# Fitting an antibody to the BEN domain of vaccinia OPG067

A helical protein surface that mixes oily side chains with acids and bases poses a chemical problem: a binder must cover the oily parts without stranding charges away from water or pushing like charges together. Here the surface belongs to the BEN domain of vaccinia virus protein OPG067, and the binder is an antibody Fv. All structures and binding effects below are computed, not measured in a laboratory.

Target sequence: EEDTLFIKQMVEQCVTSQELVEKVLKILFRDLFKSGEYKAYRYDDDVENGFIGLDTLKLNIVHDIVEPCMPVRRPVAKILCKEMVNKYFENPLHII

Starting binder: VH: QITLKESGPTLVKPTQTLTLTCTFSGFSSLELFSRSSWIRQPPGKALEWLASISWIDLKDYNPSLKSRLTVTKDTSKNQVVLTMTNMDPVDTATYYCARRQYGAFGYWGQGTLVTVSS VL: DIQMTQSPSSLSTSVGDRVTITCRASQDIYNELAWYQQKPGKAPKLLIYDASKRPSGVASRFSGSGSGTDFTFTISSLQPEDVATYFCQQSSNRPPTFGQGTKLEIK

Structure prediction before any mutation:
Amino acid sequence: EEDTLFIKQMVEQCVTSQELVEKVLKILFRDLFKSGEYKAYRYDDDVENGFIGLDTLKLNIVHDIVEPCMPVRRPVAKILCKEMVNKYFENPLHII
Amino acid sequence: QITLKESGPTLVKPTQTLTLTCTFSGFSSLELFSRSSWIRQPPGKALEWLASISWIDLKDYNPSLKSRLTVTKDTSKNQVVLTMTNMDPVDTATYYCARRQYGAFGYWGQGTLVTVSS
Amino acid sequence: DIQMTQSPSSLSTSVGDRVTITCRASQDIYNELAWYQQKPGKAPKLLIYDASKRPSGVASRFSGSGSGTDFTFTISSLQPEDVATYFCQQSSNRPPTFGQGTKLEIK
């Protein structure tokens, strides 16, 4: 698919981990960003703050794409990835 | 339906080189970004990870076996190939291919028993 | 390498009983632990990831807990189809390593 080829090209161009995460999120959750529903979502469910957890299958794909670009142990990579996802959903820089 | 299938010889003589192929199908285009791994299980013993290869051709090997292992892929055929040199009777095991899911091994092939004997 | 030690090595119990299996890592692996079920002649099946989470389609009687070095896998009410060997696996450090397994039988 076109999206698959695009992600592969981005990784081959040696983009930063944060830039890669952001572009992958735009592709995987494009319907949430188009509809504005992204505002209600974060990495984990958070009933106290009113957030719905993101699709776990899609989050696992984000981790699989990004982890080869992070030279750290997986527990650290998971924390960094979660922080990048939440930061982007809190304040995405681009809305199409 | 997601499937993985190992193919290759079931009997190998000591010192020969083993070549196993894993063919996978049924993955969505985004699931193709997962890593493929080879894992073996000697009869009655624990599983032992051998090698992994990512969709960007990053290869990783068990350090204790690295000099004997080569993993490659052919994305157009949905195949991953393991080569293991200088086989010995202690390498007799069921060899599995697996794909990563949830940070673990979520998809497994049926396995192929490889016996190393003269 | 991180060694994974399971206890007990085998267990025989009755249908409907609660089953508990433990796994200890030689180093802190945070929550990077998975549990697998393996029936004779079959490949392992992933039951638990991240110490306590179940993949879609896995029965709710299977659960896991723990963090750091000590982990527990529980079957709340043993069913006949649960006869298998159960393994833990850490994914915190390279290489990923597996426990030697716990063989579960029904009396």

Binder residues are marked VH (heavy chain) or VL (light chain). Numbering runs sequentially along each chain and follows no antibody scheme.

## Design 1: VL Y49K

This framework tyrosine has no assignable contacts, because the starting binder lacks a reliable pose. Is a colleague right that lysine weakens binding?

Prediction: No, binding is comparable. The pose remains uncertain, and the substitution is dropped.

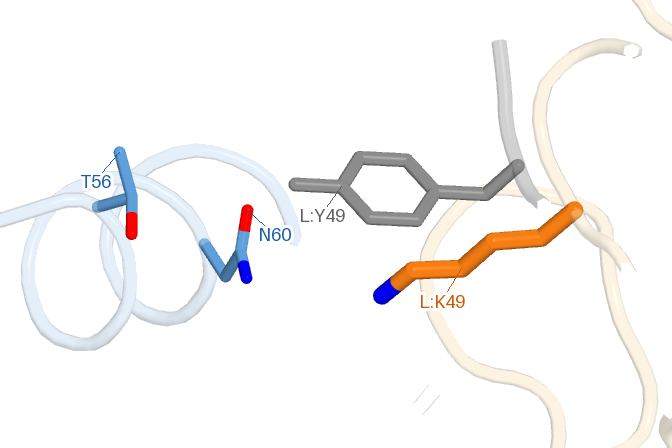
VL Y49K with target T56 and N60; the old side chain is gray, the new one orange and the target residues blue. In every panel, a dashed line is a polar contact in that particular model; the text counts only contacts that most of the models share.

## Design 2: VL Y30V + S91V + N93Q

These CDR-L1 and CDR-L3 positions have no defined partners. Are two valines and a longer amide likely to harm binding?

Prediction: No, they are likely neutral. No clear pose emerges, so the starting binder stays.

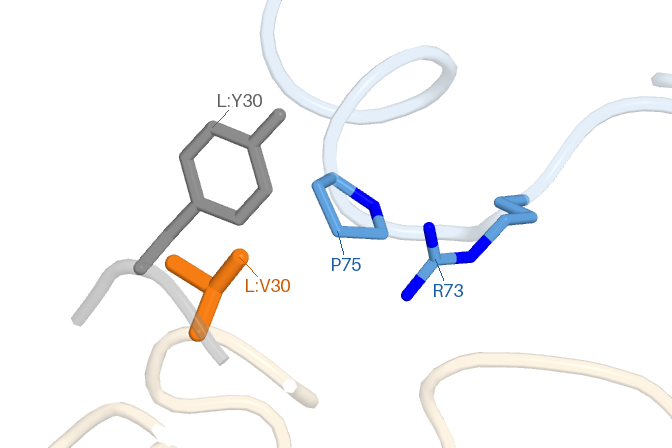
VL Y30V with target R73 and P75.

## Design 3: VH S34K + W55D + G103T

One residue changes in each VH loop, none with known contacts. Would this compromise the binder's hold?

Prediction: Yes, probably. With neither pose trustworthy, contacts cannot explain why. The set is discarded.

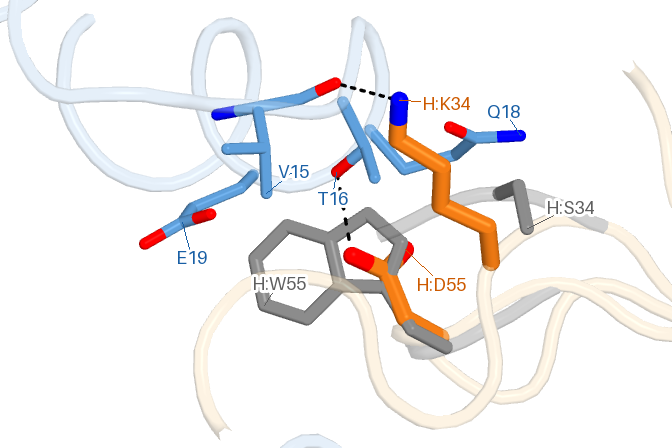
VH W55D + S34K with target V15, T16, Q18 and E19, the old binder overlaid on the new pose.

## Design 4: VL E32Q

A CDR-L1 acid, its partners uncertain, becomes a neutral amide. Is it true that this variant binds more poorly than the start?

Prediction: Yes. The charge may matter, though there is no dependable pose to show how. Glutamate stays.

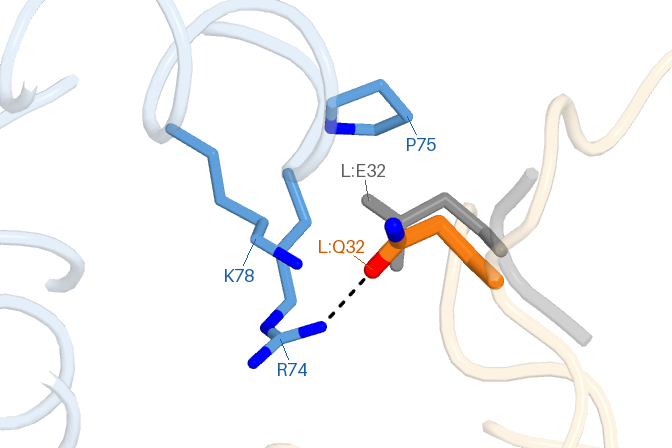
VL E32Q with target R74, P75 and K78.

## Design 5: VH R35L + VL S92A + VL N93D

CDR-H1 loses a positive charge, while CDR-L3 loses a hydroxyl and gains an acid. The old contacts are undefined. Is this likely to be harmful?

Prediction: No, it is likely to help greatly. A well-defined pose appears: VH L35 rests on target P68, VL A92 meets target P75, and VL D93 forms a salt bridge with target R73. A less positive binder plausibly suits this basic stretch, but no substitution earns individual credit. All three carry forward.

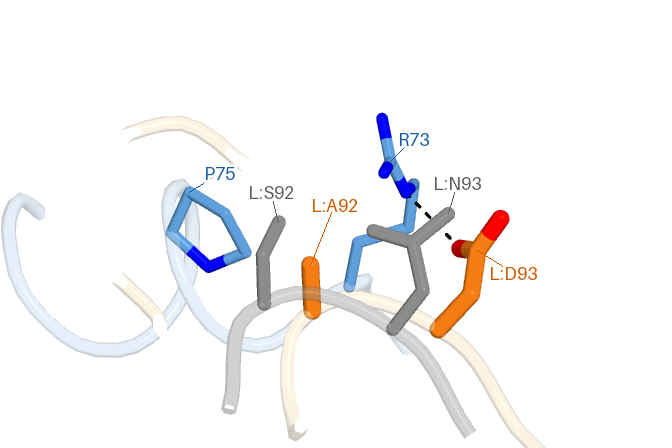
VL S92A + N93D with target R73 and P75.

## Design 6: VH I56D + VH R100Y + VL Y30Q

VH I56 in CDR-H2 touches target C69, and VL Y30 touches target P75. VH R100 in CDR-H3 lies against target D64 and P68, pairing with E67 but sitting near positive R74. Would replacing them loosen the hold?

Prediction: Unlikely; it probably stays the same. VH Y100 gives up the salt bridge but hydrogen-bonds to target R74, VH D56 only grazes target C69, and VL Q30 keeps its predecessor's contact. Gains and losses may cancel. None is kept.

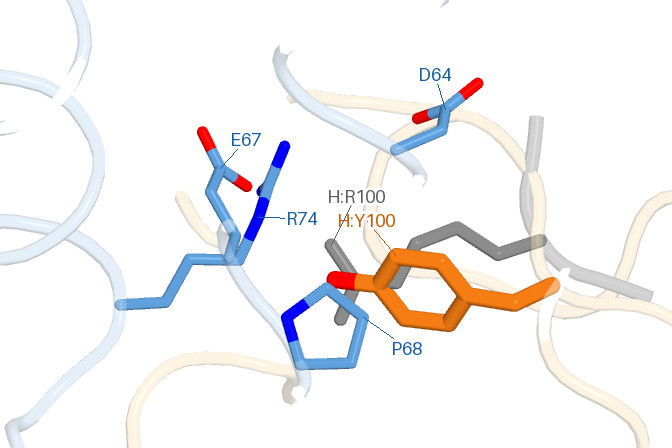
VH R100Y with target D64, E67, P68 and R74.

## Design 7: VH S54D

This CDR-H2 serine brushes target P68 and C69. Is a colleague right to expect poorer binding from aspartate?

Prediction: No, binding is stronger. VH D54 and I56 both settle against target P68, and VH W55 reaches target K8, although VH L35 leaves that proline. The loop may be better seated. Aspartate carries forward.

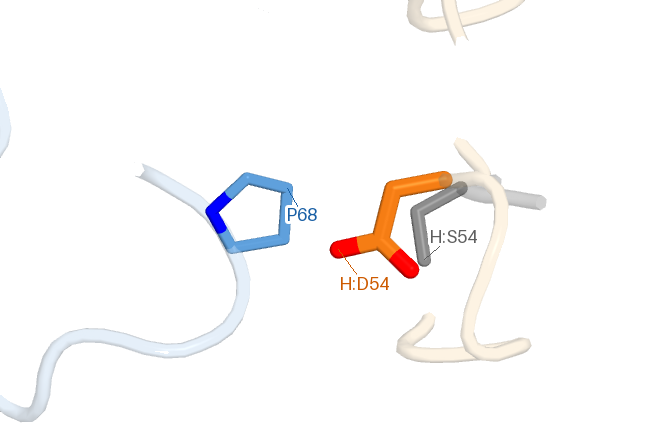
VH S54D with target P68, the old binder overlaid on the new pose.

## Design 8: VL Y30V

The CDR-L1 tyrosine lies against target P75. Is the smaller valine likely to hurt?

Prediction: No, it is likely neutral. Valine scarcely reaches the proline, but VL E32 now does, and VL N31 hydrogen-bonds to target K78, perhaps compensating. Tyrosine stays.

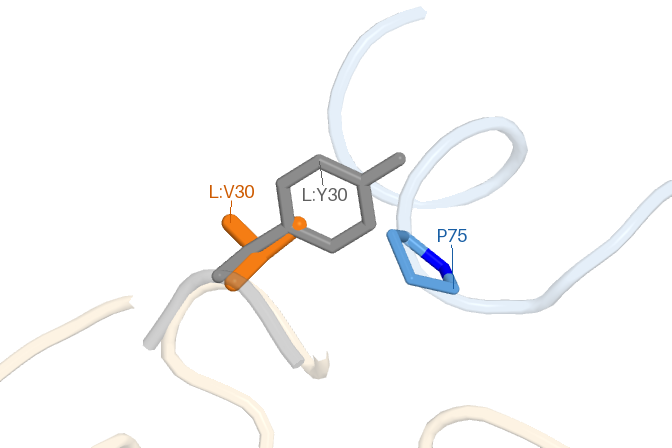
VL Y30V with target P75.

## Design 9: VL A92S

This CDR-L3 alanine now only skims target R73 and P75. Would restoring serine compromise the hold?

Prediction: Unlikely; little changes. Serine makes a backbone hydrogen bond with target R73. The tie suggests that alanine is not the main source of the gain in design 5, though it is retained.

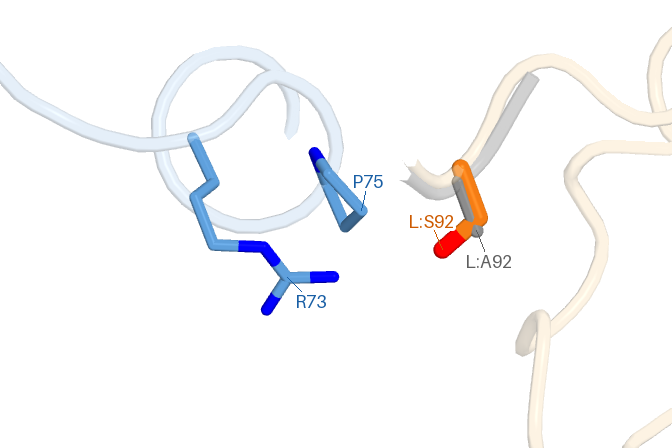
VL A92S with target R73 and P75.

## Design 10: VL R54L + S91N + P95L

In CDR-L3, VL S91 grazes target R74. Nearby VL P95 has no lasting target contact, nor does VL R54 in CDR-L2. Does this variant bind more poorly than the best design so far?

Prediction: No, it binds more strongly. The new residues add no contacts themselves, but VL E32 closes against target R74 and P75, and the backbones of VL A92 and target R74 hydrogen-bond. The benefit may be indirect, through loop shape or overall charge. All three are kept.

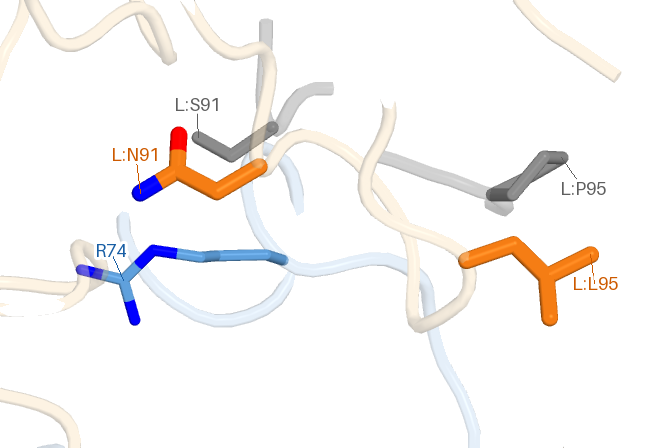
VL S91N + P95L with target R74.

## Design 11: VH I56L + VH R100N + VL E32Q

VH I56 covers target P68 and C69. Salt bridges join VH R100 to target D64 and E67, and VL E32 to target R74 and K78. Are these substitutions likely to be harmful?

Prediction: No, they are likely neutral. Leucine preserves the packing, asparagine loses steady contact, and glutamine hydrogen-bonds to target R74. Relief of repulsion between VH R100 and target R74 may offset the lost bridges. The set is not adopted.

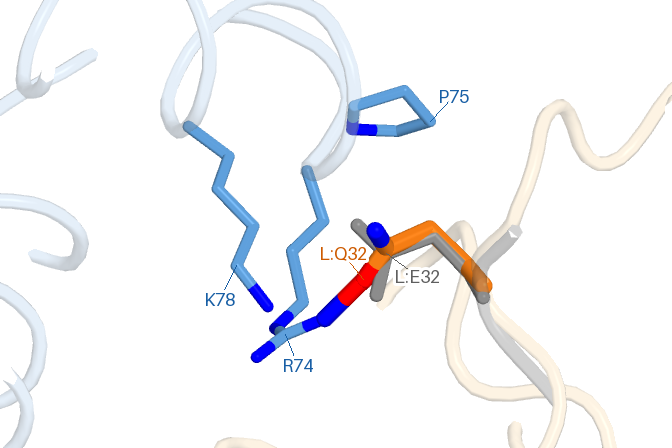
VL E32Q with target R74, P75 and K78.

## Design 12: VH Y102H

This CDR-H3 tyrosine leans on target N60 and makes a backbone hydrogen bond with it. Would histidine weaken the grip?

Prediction: Unlikely; the grip probably stays the same. Histidine touches target T56 and keeps the backbone bond, which may explain the tolerance. Tyrosine remains.

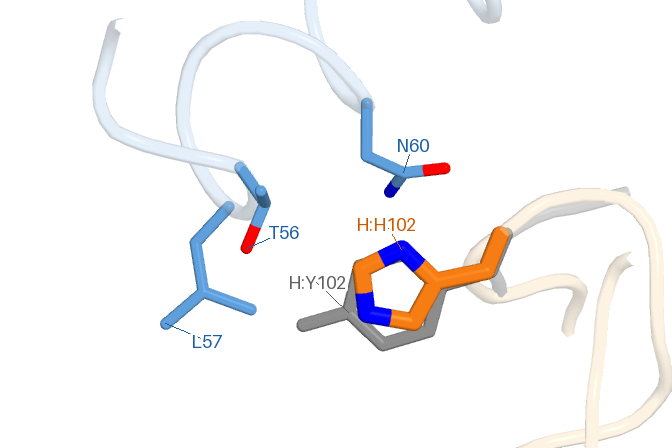
VH Y102H with target T56, L57 and N60.

## Design 13: VH D54N

The CDR-H2 aspartate rests on target P68. A colleague thinks its neutral counterpart binds less well. Is that so?

Prediction: Yes, it binds less well. Asparagine touches the same proline. Since aspartate outperforms both serine and asparagine, its charge probably helps, although no salt bridge accounts for this. Aspartate stays.

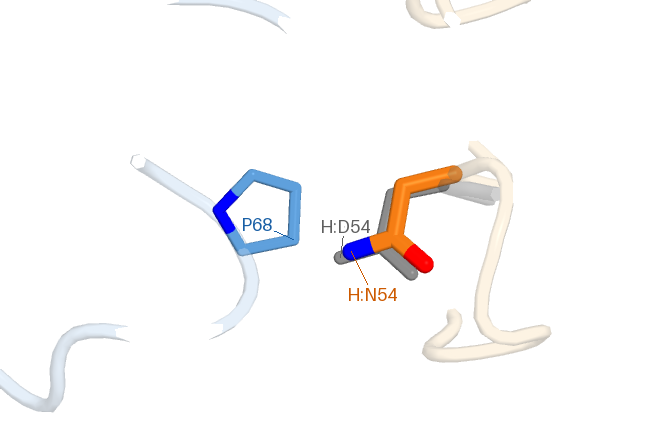
VH D54N with target P68.

## Design 14: VH W55Q + VL Y30F + VL E32Y

VH W55 in CDR-H2 spans target K8, V11, I65 and P68, hydrogen-bonding to the I65 backbone. VL Y30 touches target P75, and VL E32 pairs with target R74 and K78. Is changing them likely to harm binding?

Prediction: Yes, severely. The pose shifts. VH Q55 keeps the hydrogen bond but lies against target L20 and C69, VL F30 adds target R73, and VL Y32 packs without salt bridges. Those bridges are dispensable in design 11, so the lost tryptophan is a suspect, but bulk at VL 32 could also matter. All three are rejected.

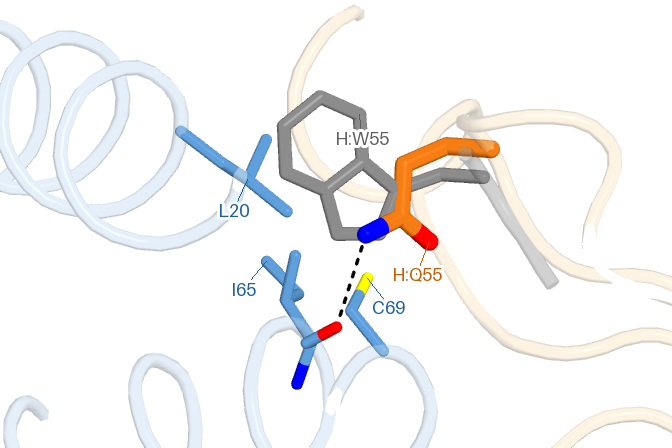
VH W55Q with target L20, I65 and C69, the old binder overlaid on the new pose.

## Design 15: VH F33L + VL D50W + VL A92I

VH F33 in CDR-H1 nestles among target T4, I7, K8 and I65. VL D50 in CDR-L2 pairs with target K78, and VL A92 bonds to the backbone of target R74. Would this set compromise the hold?

Prediction: Yes, probably. Leucine reaches only target T4 and I65. Tryptophan touches target H63 and K78 without a salt bridge, and isoleucine meets target R73 and P75 without the backbone bond. Any of these losses could contribute, and the set is dropped.

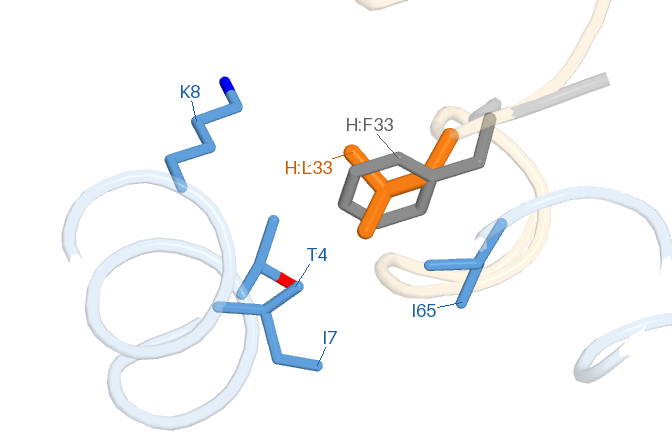
VH F33L with target T4, I7, K8 and I65.

## Design 16: VL P96Y

This CDR-L3 proline makes no persistent target contact. Is it true that tyrosine gives poorer binding?

Prediction: No, binding strengthens. The contacts do not explain it: tyrosine also stays clear of the target, and VL A92 loses its backbone bond. Altered loop shape or packing between VH and VL is possible. Tyrosine carries forward.

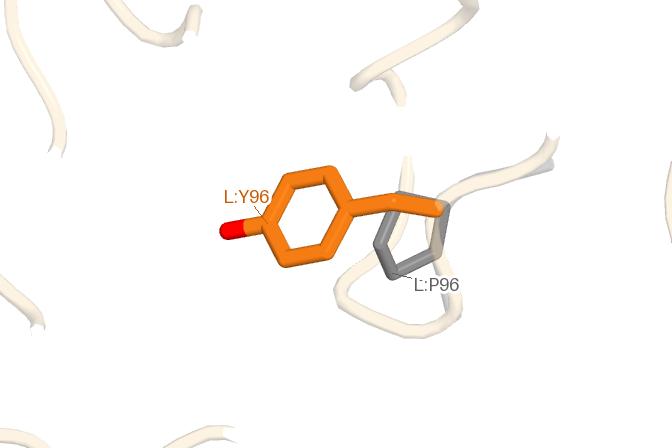
VL P96Y, with no target residue near enough to draw.

## Design 17: VH E31Q + VL N31K + VL P55Q

VH E31 in CDR-H1 grazes target I61, VL N31 in CDR-L1 grazes target K78, and VL P55 in CDR-L2 has no steady partner. Is the combination likely to be harmful?

Prediction: No, it is likely neutral. VH Q31 keeps its light touch and the other two make no lasting contact, as might be expected at the interface's edge. None is kept.

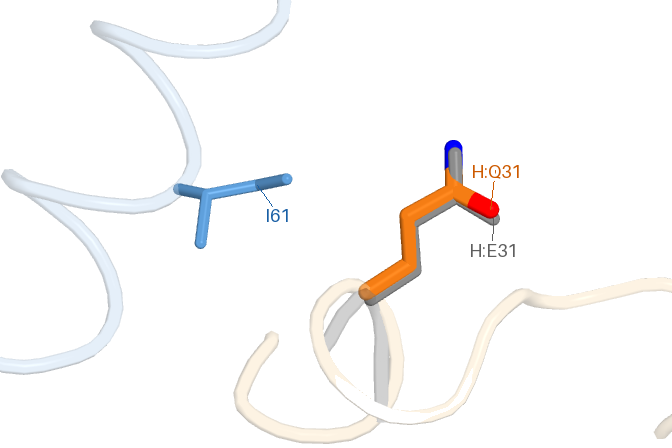
VH E31Q with target I61.

## Design 18: VL N31K

Here only the asparagine brushing target K78 changes. Would lysine alone loosen the hold?

Prediction: Yes, slightly. Lysine finds no stable partner, and VL E32 loses its packing against target R74. Mild repulsion from target K78 is plausible, perhaps masked by the other substitutions in design 17. Asparagine stays.

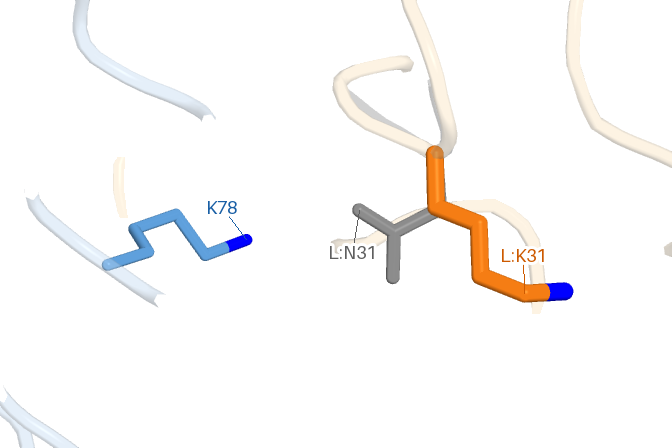
VL N31K with target K78.

## Design 19: VL A92D

The alanine lightly touches target R73, R74 and P75. Is a colleague right that aspartate binds more poorly than the best design so far?

Prediction: No, binding is comparable. Aspartate gains a salt bridge with target R73, a backbone bond with R74 and packing against P75. The cost of taking an acid out of water may cancel these gains. Alanine stays.

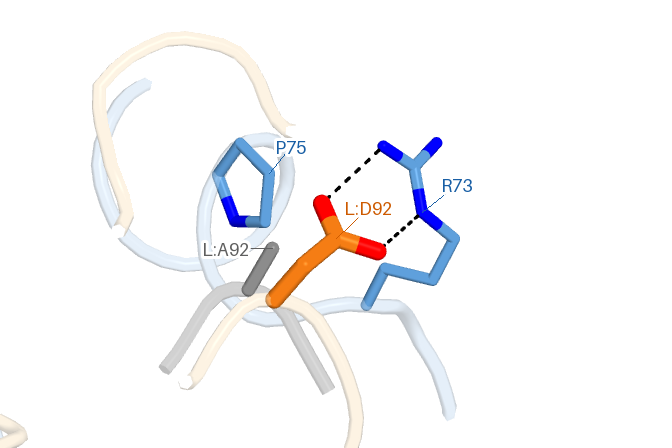
VL A92D with target R73 and P75.

## What this target wants from a binder

Design 16 is the best overall, with predicted binding far better than the start. It carries VH R35L + S54D and VL R54L + S91N + S92A + N93D + P95L + P96Y.

Final binder: VH: QITLKESGPTLVKPTQTLTLTCTFSGFSSLELFSLSSWIRQPPGKALEWLASIDWIDLKDYNPSLKSRLTVTKDTSKNQVVLTMTNMDPVDTATYYCARRQYGAFGYWGQGTLVTVSS VL: DIQMTQSPSSLSTSVGDRVTITCRASQDIYNELAWYQQKPGKAPKLLIYDASKLPSGVASRFSGSGSGTDFTFTISSLQPEDVATYFCQQNADRLYTFGQGTKLEIK

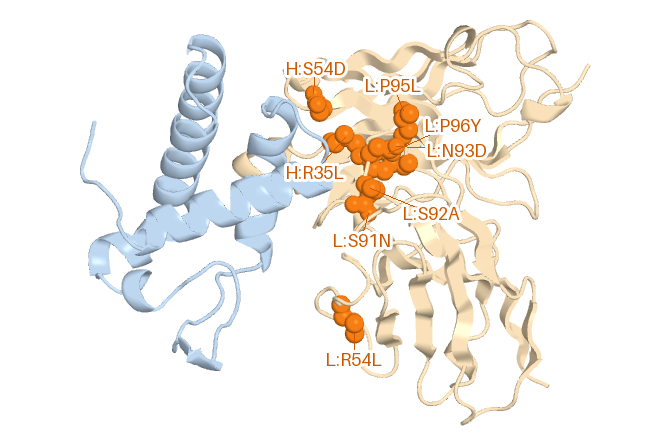
The final complex, target pale blue and binder pale orange, with side chains that differ from the start as orange spheres.

The predictions favor large aromatics at VH 33 and 55, which together cover target T4, I7, K8, V11 and I65, flanked by VH L30 on target I61. Against target P68, they favor aspartate at VH 54, alongside a more replaceable VH I56. VH Y102 lies along target T56, L57 and N60, though histidine does about as well.

Acids at VL 32 and 50 meet the basic patch of target R74 and K78, while VH R100 pairs with target D64 and E67. Yet salt bridges alone are a poor guide: those at VH 100 and VL 32 can go together without predicted cost, and adding one at VL 92 brings no clear gain. Tyrosine at VL 96 is favored without any steady target contact.

The predictions argue against neutralizing VH D54 and, mildly, against lysine at VL 31. They also disfavor combinations that shrink the VH aromatics while replacing the VL acids with bulky rings.